A glutamate near the end of an acidic helix sat at the heart of this site, with the binder's heavy-chain loops gathered around it. The target was a bacterial DUF3791 domain-containing protein, and the binder was an antibody Fv. All structures and binding changes described here were predicted by a computational model, not observed in experiments.

Target: MTANPILLQKKYSRVIECFAKQQGLSLDAALDFFYHSQVYQLIRDGVSDMHCMSDAYLAEELKQEYEEKVPVNEVVKEKTK

Starting design: VH: QVQLVQSGAEVKKPGSSVKVSCKASGGRSKRKLFSWVRQAPGQGLEWMGWILTDNGNTNYAQKFQGRVIITADESSNTAYMELNSLKSEDTAVYYCAKSSYLKLPPSRPVPLYDRMIWGQGTMVTVSS VL: DIVLTQTPLSLPVSLGDQASISCRSSQSLLYSNGNSQLHWYLQKPGQSPKLLIYKASNRASGVPDRFSGSGSGTDFTLKISRVEAEDLGVYFCSQTGPDFSLTFGAGTKLELK

Backbone model:
């Protein structure tokens, strides 16, 4: 089942905005992290219907990956941008 | 900057048990998948099992089912592997490895493989 | 019950040589999204394994571009374009099952002639 490309891009935008708001990140920082994330790859590839989950669900998964990959001192730098 | 530090080397007699600890430090993620892998001298790597720290679920390799107990203490960020009824062939270096994980619907874990880190290893010698 | 068969088990080289290591799976590791859950590790003497390649062809952070992985389904290859002294050790392929159990190949020892 291939997701509609336009709807998928709108989905990405909503997830990025949700993640950025929850973490207090700039949209640019959140966008950069999302497109380099495993969460993005899972949504893009349609793994286990990940693309059908709510924006909040996907933002929470993105947060878990962010907390694993980005040290606390780098988090502070991204928030001050 | 996440580090895994394992407990020290142990010498055990056949029929006894060993419990190896693995402490994670420096990480922010609360979801941890701890795997235990052993390596007998001059041999390859052998997976023993894993534990998920957020729900306590375990999965054991069939070879070790009934002899291995993997636990975790969330308050100390420490995982434990206990191997019972030791035999000489259990002489090996025991490694822990850790990754965070994502949840696929409905709740299936998927490790972040590019972020899997390994402890230094614990030599367990079983001799009579 | 997936078996990973590595060849060769020992690979003598000179520094600067090209090296190629094979891993064959008894069952397809190909997922519906086109990814294969096949990984490569290097273990140097006295050290824990270190990830080199994940999902058949993706280099882990900090891994030099002289390392490349290829293959899909059942047949996978790790190539080193120019062997350096720091590359010596034992290379393992590994696969991840749907329950995140792990399987390892027997290893390939890359050593000087």
């Amino acid at each position: 089942m291939t997701a509609n490309p336009i709807l998928l891009q709108k989905k990405y935008s909503r997830v990025i905005e949700c993640f950025a708001k929850q973490q207090g990140l700039s949209l640019d920082a959140a966008l950069d992290f999302f497109y380099h994330s495993q969460v993005y790859q899972l949504i893009r590839d349609g793994v286990s219907d990940m693309h059908c989950m709510s924006d909040a669900y996907l933002a929470e998964e993105l947060k878990q990956e962010y907390e694993e990959k980005v040290p606390v001192n780098e988090v502070v730098k991204e928030k001050t941008k | 900057q996440v580090q895994l530090v394992q407990s020290g080397a142990e010498v055990k007699k056949p029929g006894s048990s060993v419990k190896v600890s693995c402490k994670a430090s420096g990480g922010r993620s609360k979801r941890k998948l701890f795997s235990w892998v052993r390596q007998a001298p001059g041999q390859g790597l052998e997976w023993m099992g894993w534990i998920l720290t957020d729900n306590g679920n375990t999965n054991y390799a069939q070879k070790f089912q009934g002899r291995v107990i993997i636990t975790a203490d969330e308050s100390s960020n420490t995982a434990y592997m206990e191997l019972n009824s030791l035999k000489s062939e259990d002489t090996a270096v025991y490694y822990c490895a850790k990754s965070s994980y994502l949840k696929l619907p409905p709740s299936r874990p998927v490790p972040l493989y590019d972020r899997m880190i390994w402890g230094q290893g614990t030599m367990v010698t079983v001799s009579s | 019950d997936i078996v990973l068969t590595q060849t060769p088990l020992s690979l003598p080289v000179s520094l600067g040589d090209q090296a190629s290591i094979s891993c064959r799976s008894s069952q397809s590791l190909l997922y519906s999204n086109g990814n294969s859950q096949l990984h490569w590790y290097l273990q140097k003497p006295g050290q824990s394994p270190k990830l080199l390649i994940y999902k058949a062809s993706n280099r882990a952070s900090g891994v030099p571009d002289r390392f490349s992985g290829s293959g899909s389904g059942t047949d996978f290859t790790l190539k080193i374009s120019r062997v350096e002294a720091e590359d010596l050790g034992v290379y393992f392929c590994s696969q991840t099952g749907p329950d995140f159990s792990l399987t390892f190949g027997a290893g390939t020892k890359l050593e000087l002639k």

Binder residues carry HC (heavy chain) or LC (light chain), and unprefixed residues belong to the target. Numbering runs sequentially along each chain rather than by an antibody scheme.

The central glutamate, Glu68, formed a salt bridge with HC Lys98. CDR-H1 lay along the same helix, while CDR-H3 reached across to a greasier patch around Val39, Leu42, Met50 and Met53. Each mutant was made from, and compared with, the best design so far.

HC p.Ser29Tyr, in CDR-H1, was expected to hurt binding badly. The serine had rested against Glu68, but with tyrosine the complex could not be placed reliably. A large aromatic ring may be hard to fit so close to the helix.

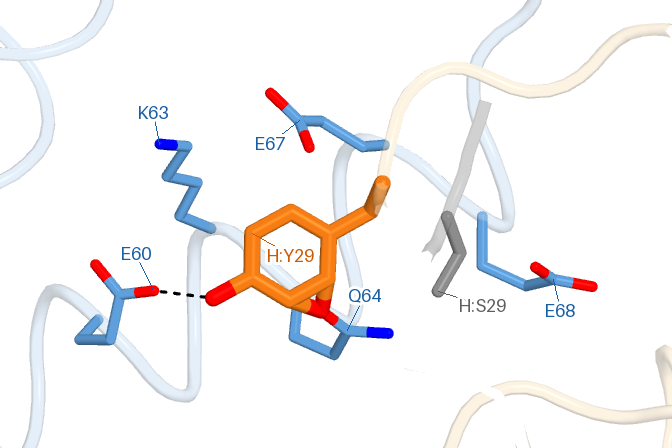
HC p.Ser29Tyr near Gln64, Glu67 and Glu68, with the old side chain in gray, the new one in orange and target residues in blue. In every panel, a dashed line is a polar contact in that particular model; only those that persist from model to model count as bonds in the text.

With HC p.Lys98Arg, at the base of CDR-H3, predicted affinity was far lower. The lysine's salt bridge to Glu68 gave way to an uncertain binding arrangement. Arginine keeps the positive charge, so the site probably also depended on the size or shape of the group carrying it.

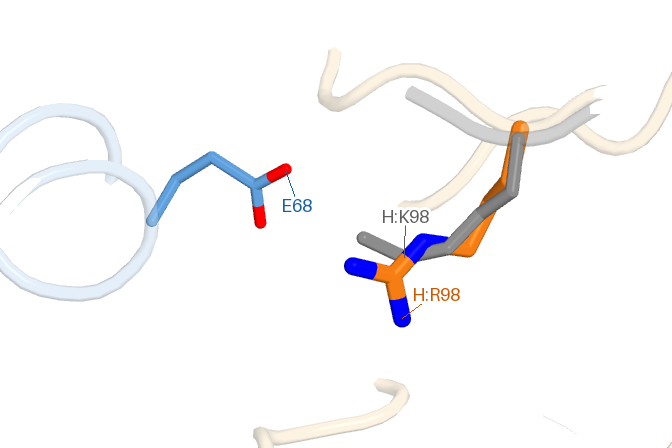
HC p.Lys98Arg beside Glu68, with the mutant laid onto the earlier design's pose.

The modelled interface deteriorated sharply with HC p.Ser29Asn/p.Ser100Lys. Both serines, the second in CDR-H3, had lain against Glu68, and no dependable complex emerged without them. Lysine might seem a natural partner for an acidic helix, but both replacements added bulk where room was probably scarce. Neither could be blamed individually.

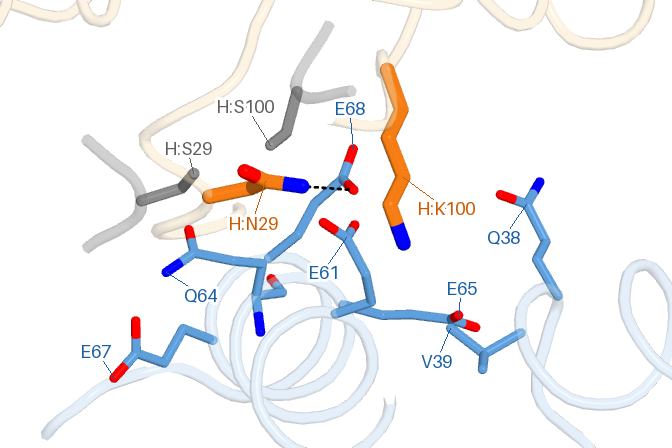
HC p.Ser29Asn/p.Ser100Lys near Gln64, Glu65, Glu67 and Glu68.

HC p.Val110Asn, in CDR-H3, raised predicted affinity and became the best design so far. The valine had only grazed Gln38, and the asparagine lightly brushed both Gln38 and Leu42. A polar amide may suit this edge of the interface, although such faint contacts explained little.

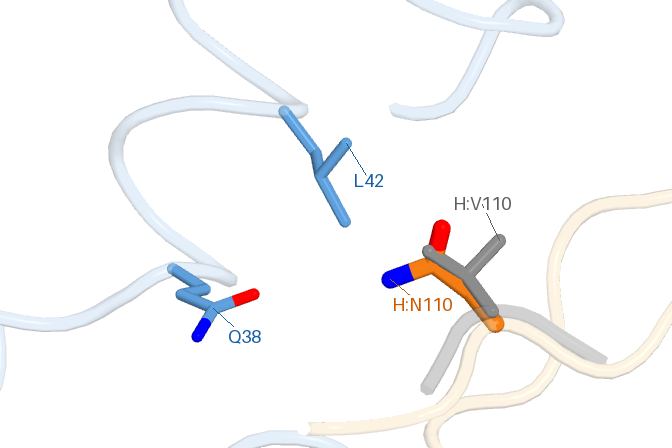
HC p.Val110Asn beside Gln38 and Leu42.

Predicted affinity fell steeply with HC p.Arg28Tyr/p.Ser100Asp. The CDR-H1 arginine had hydrogen-bonded to the backbone of Tyr66 and Val70 and lain against Glu67 and Val72, while the serine had touched Glu68. The mutant had no trustworthy pose. Tyrosine cannot reproduce arginine's array of hydrogen-bond donors, and aspartate would put negative charge beside Glu68, so either could have been responsible.

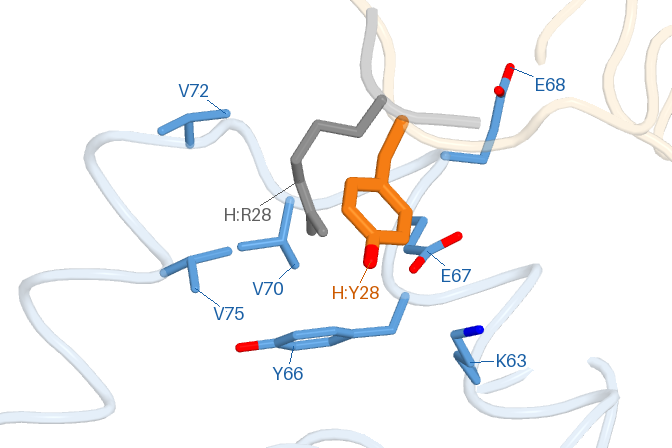
HC p.Arg28Tyr near Tyr66, Glu67, Val70 and Val72, with the mutant laid onto the earlier design's pose.

HC p.Arg115Lys, in CDR-H3, left predicted affinity essentially unchanged and was not kept. Lysine lay against Glu68 and Lys69 just as arginine had, and HC Ser29 picked up a contact with Glu67. Unlike HC position 98, this spot seemed to accept either long, basic side chain.

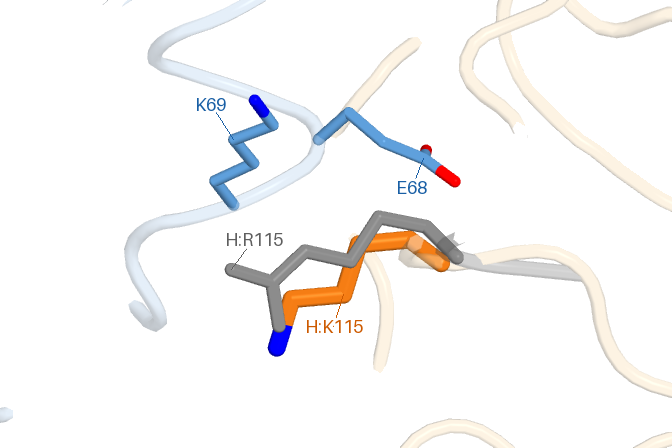
HC p.Arg115Lys beside Glu68 and Lys69.

HC p.Arg31Ser, in CDR-H1, was expected to hurt severely. Arginine had formed a salt bridge with Glu61 and leaned on Gln64, and its removal left the binder's placement in doubt. Serine is short and uncharged, so this single mutation suggested that a long, positive side chain helped anchor the loop to the helix.

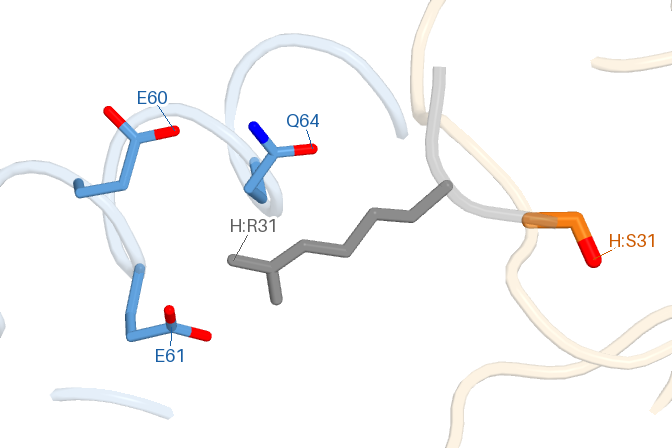
HC p.Arg31Ser near Glu60, Glu61 and Gln64, with the mutant laid onto the earlier design's pose.

For HC p.Arg28Ser/p.Arg31Asn, predicted affinity was much lower. The side chains that had reached the Tyr66 and Val70 backbone and paired with Glu61 were both gone, and no convincing complex was found. This fitted a need for positive charge at HC position 31, but could not establish how much HC Arg28 mattered by itself.

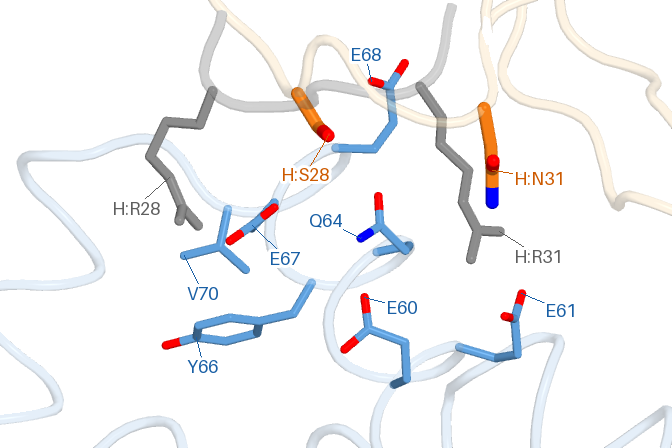
HC p.Arg28Ser/p.Arg31Asn near Glu61, Gln64, Tyr66 and Val70, with the mutant laid onto the earlier design's pose.

HC p.Lys98Glu/p.Asn110Ser made the modelled interface deteriorate greatly. The salt bridge to Glu68 disappeared, as did the light touches on Gln38 and Leu42. Neither new residue held a stable contact with the target, though HC Lys103 now rested against Glu61. Reversing the charge opposite Glu68 was the likelier cause, but the two mutations were not separated.

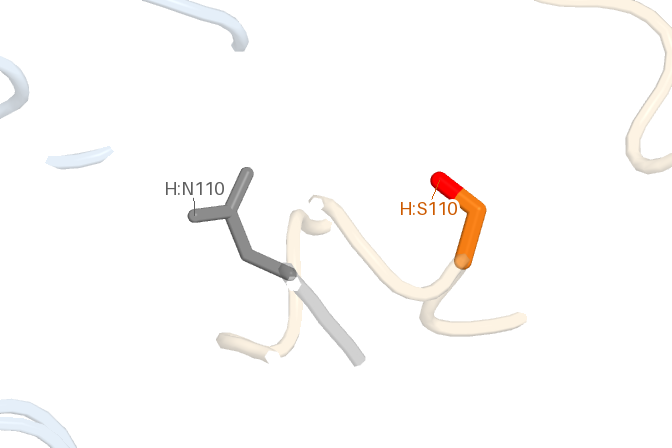
HC p.Asn110Ser, with the old binder laid onto the new pose and no target residue close enough to be drawn.

The modelled interface improved with HC p.Ser100Gly/LC p.Asn33Gly, and both mutations were carried forward. Where the serine had simply touched Glu68, the glycine hydrogen-bonded to it through its backbone, and HC Ser29 gained a contact with Glu67. In CDR-L1, the asparagine had skimmed Val47, and the glycine skimmed Asp45 and Val47. Removing the HC side chain may have let the main chain approach Glu68, consistent with the poor predictions for mutants carrying lysine or aspartate there. The credit nevertheless belonged to the pair.

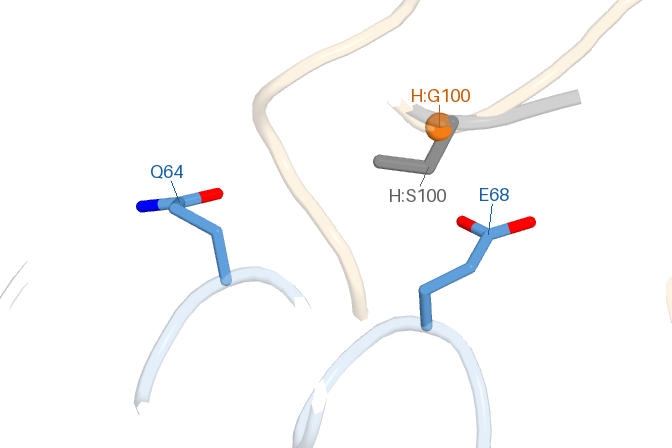
HC p.Ser100Gly beside Gln64 and Glu68.

HC p.Ser107Gly/LC p.Phe100Asn was expected to help, and became the best design so far. Neither position, in CDR-H3 and CDR-L3 respectively, made lasting contact with the target before or after, so contacts did not explain the gain. An indirect effect on loop shape was possible.

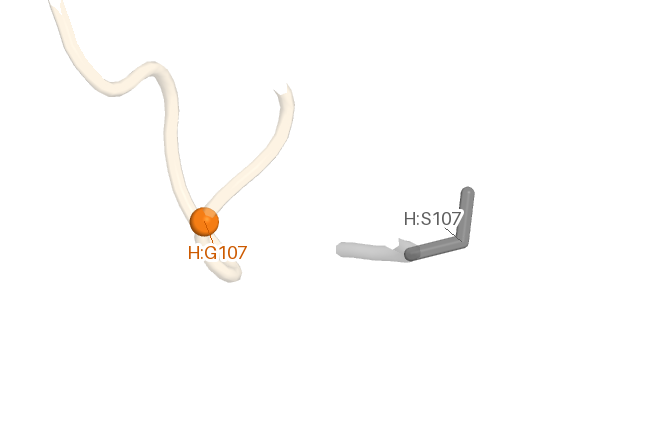
HC p.Ser107Gly, with the old binder laid onto the new pose and no target residue near enough to be drawn.

With HC p.Ser99Gln/p.Leu102Phe, both in CDR-H3, predicted affinity dropped a long way. Glutamine, like serine, only grazed Glu68. Phenylalanine kept the leucine's contacts with Gln38, Val39 and Glu61 and added Leu42. Elsewhere, however, HC Leu104 lost Leu42, HC Arg108 lost its hydrogen bond to Ser48, and HC Ser29 lost Glu68. The larger ring may have displaced its neighbours, though the glutamine could have contributed. A contact gained at the mutated position has to be weighed against those lost around it.

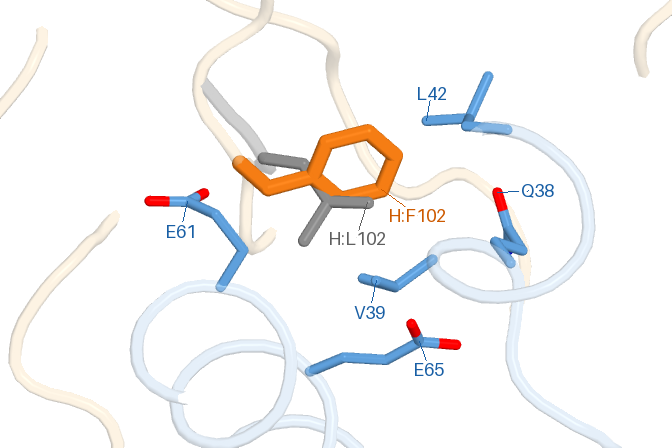
HC p.Leu102Phe among Gln38, Val39, Leu42 and Glu61.

HC p.Arg115Lys, tried again in the updated background, made no appreciable difference to predicted affinity, and arginine stayed. Both residues lay against Glu68 and Lys69. The arginine's charge had sat close to the like charge of Lys69, and lysine avoided that approach without evident benefit.

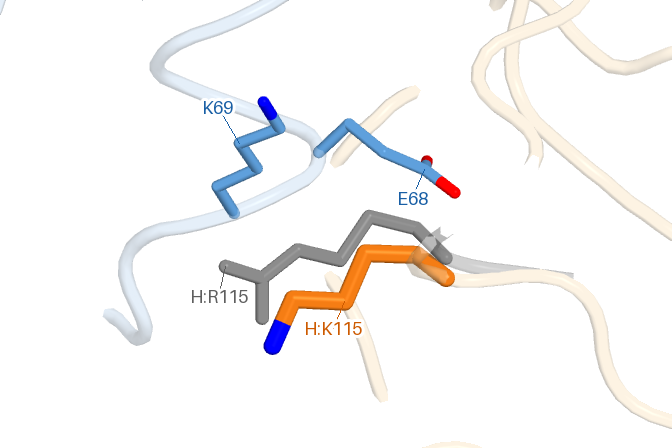
HC p.Arg115Lys next to Glu68 and Lys69.

HC p.Arg28His/p.Asp114Thr was expected to hurt heavily. The arginine had contacted Glu67 and Val72 and hydrogen-bonded to the Val70 backbone. The CDR-H3 aspartate had formed a salt bridge with Lys69 and a hydrogen bond with Gln38. The mutant could not be positioned with confidence. Histidine lacks arginine's reach and threonine lacks aspartate's charge, so either loss might have mattered.

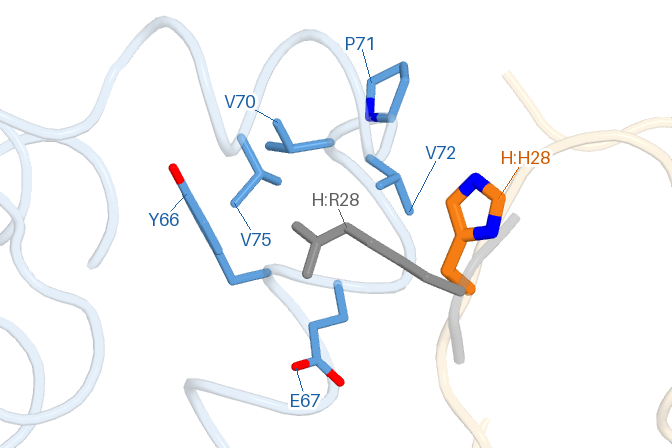
HC p.Arg28His near Tyr66, Glu67, Val70 and Val72.

Predicted affinity was lower with HC p.Leu112His, in CDR-H3. Leucine had nestled among Gln38, Glu65 and Glu68. Histidine kept both glutamate contacts and added a hydrogen bond to Glu68, but lost Gln38. Leucine's nonpolar fit against the carbon stems of these polar side chains was apparently worth more than the new bond.

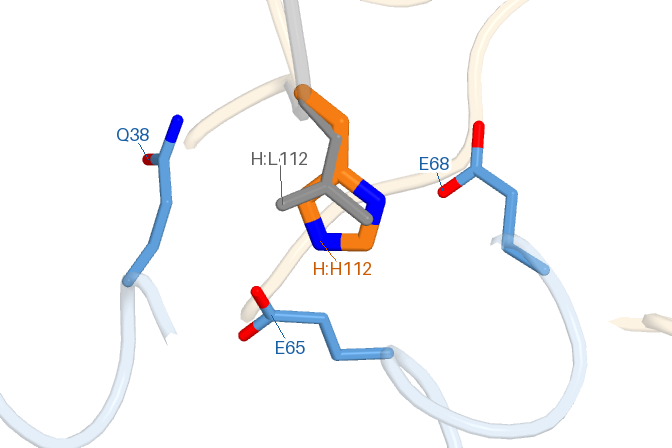
HC p.Leu112His among Gln38, Glu65 and Glu68.

The best design overall combined HC p.Ser100Gly/p.Ser107Gly/p.Val110Asn with LC p.Asn33Gly/p.Phe100Asn. Its predicted affinity was far higher than that of the starting design, and its interface was modelled with confidence.

Final design: VH: QVQLVQSGAEVKKPGSSVKVSCKASGGRSKRKLFSWVRQAPGQGLEWMGWILTDNGNTNYAQKFQGRVIITADESSNTAYMELNSLKSEDTAVYYCAKSGYLKLPPGRPNPLYDRMIWGQGTMVTVSS VL: DIVLTQTPLSLPVSLGDQASISCRSSQSLLYSGGNSQLHWYLQKPGQSPKLLIYKASNRASGVPDRFSGSGSGTDFTLKISRVEAEDLGVYFCSQTGPDNSLTFGAGTKLELK

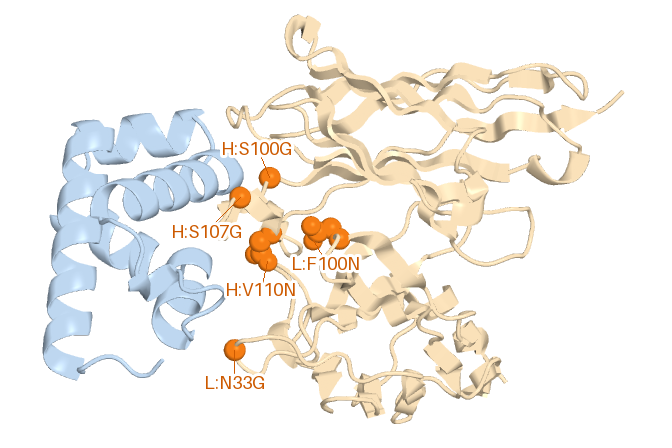
The whole final complex, with the target in pale blue, the binder in pale orange and side chains that differ from the start as orange spheres.

The predictions favored a binder that met the acidic helix with precisely placed positive charges: lysine at HC 98 for Glu68, and arginine at HC 31 for Glu61. They also favored keeping HC Arg28 at the Val70 backbone and HC Asp114 at Lys69 and Gln38, though these were only ever changed alongside other residues. Close to Glu68, they preferred small residues, serine at HC 29 and probably glycine at HC 100, while HC 115 accepted arginine or lysine.

For packing, the predictions favored leucine at HC 112 against Gln38, Glu65 and Glu68, and probably at HC 102 against Val39. HC Leu104 and HC Pro105 covered the patch of Leu42, Met50 and Met53, supported by hydrogen bonds from the HC Lys103 backbone to Tyr57 and Glu61 and from HC Arg108 to Ser48, although none of these binder residues was varied. At the rim, asparagine was preferred to valine at HC 110. The modelled outcomes argued against bulk or negative charge beside Glu68, against giving up the salt bridges, and against trading established packing for one new contact.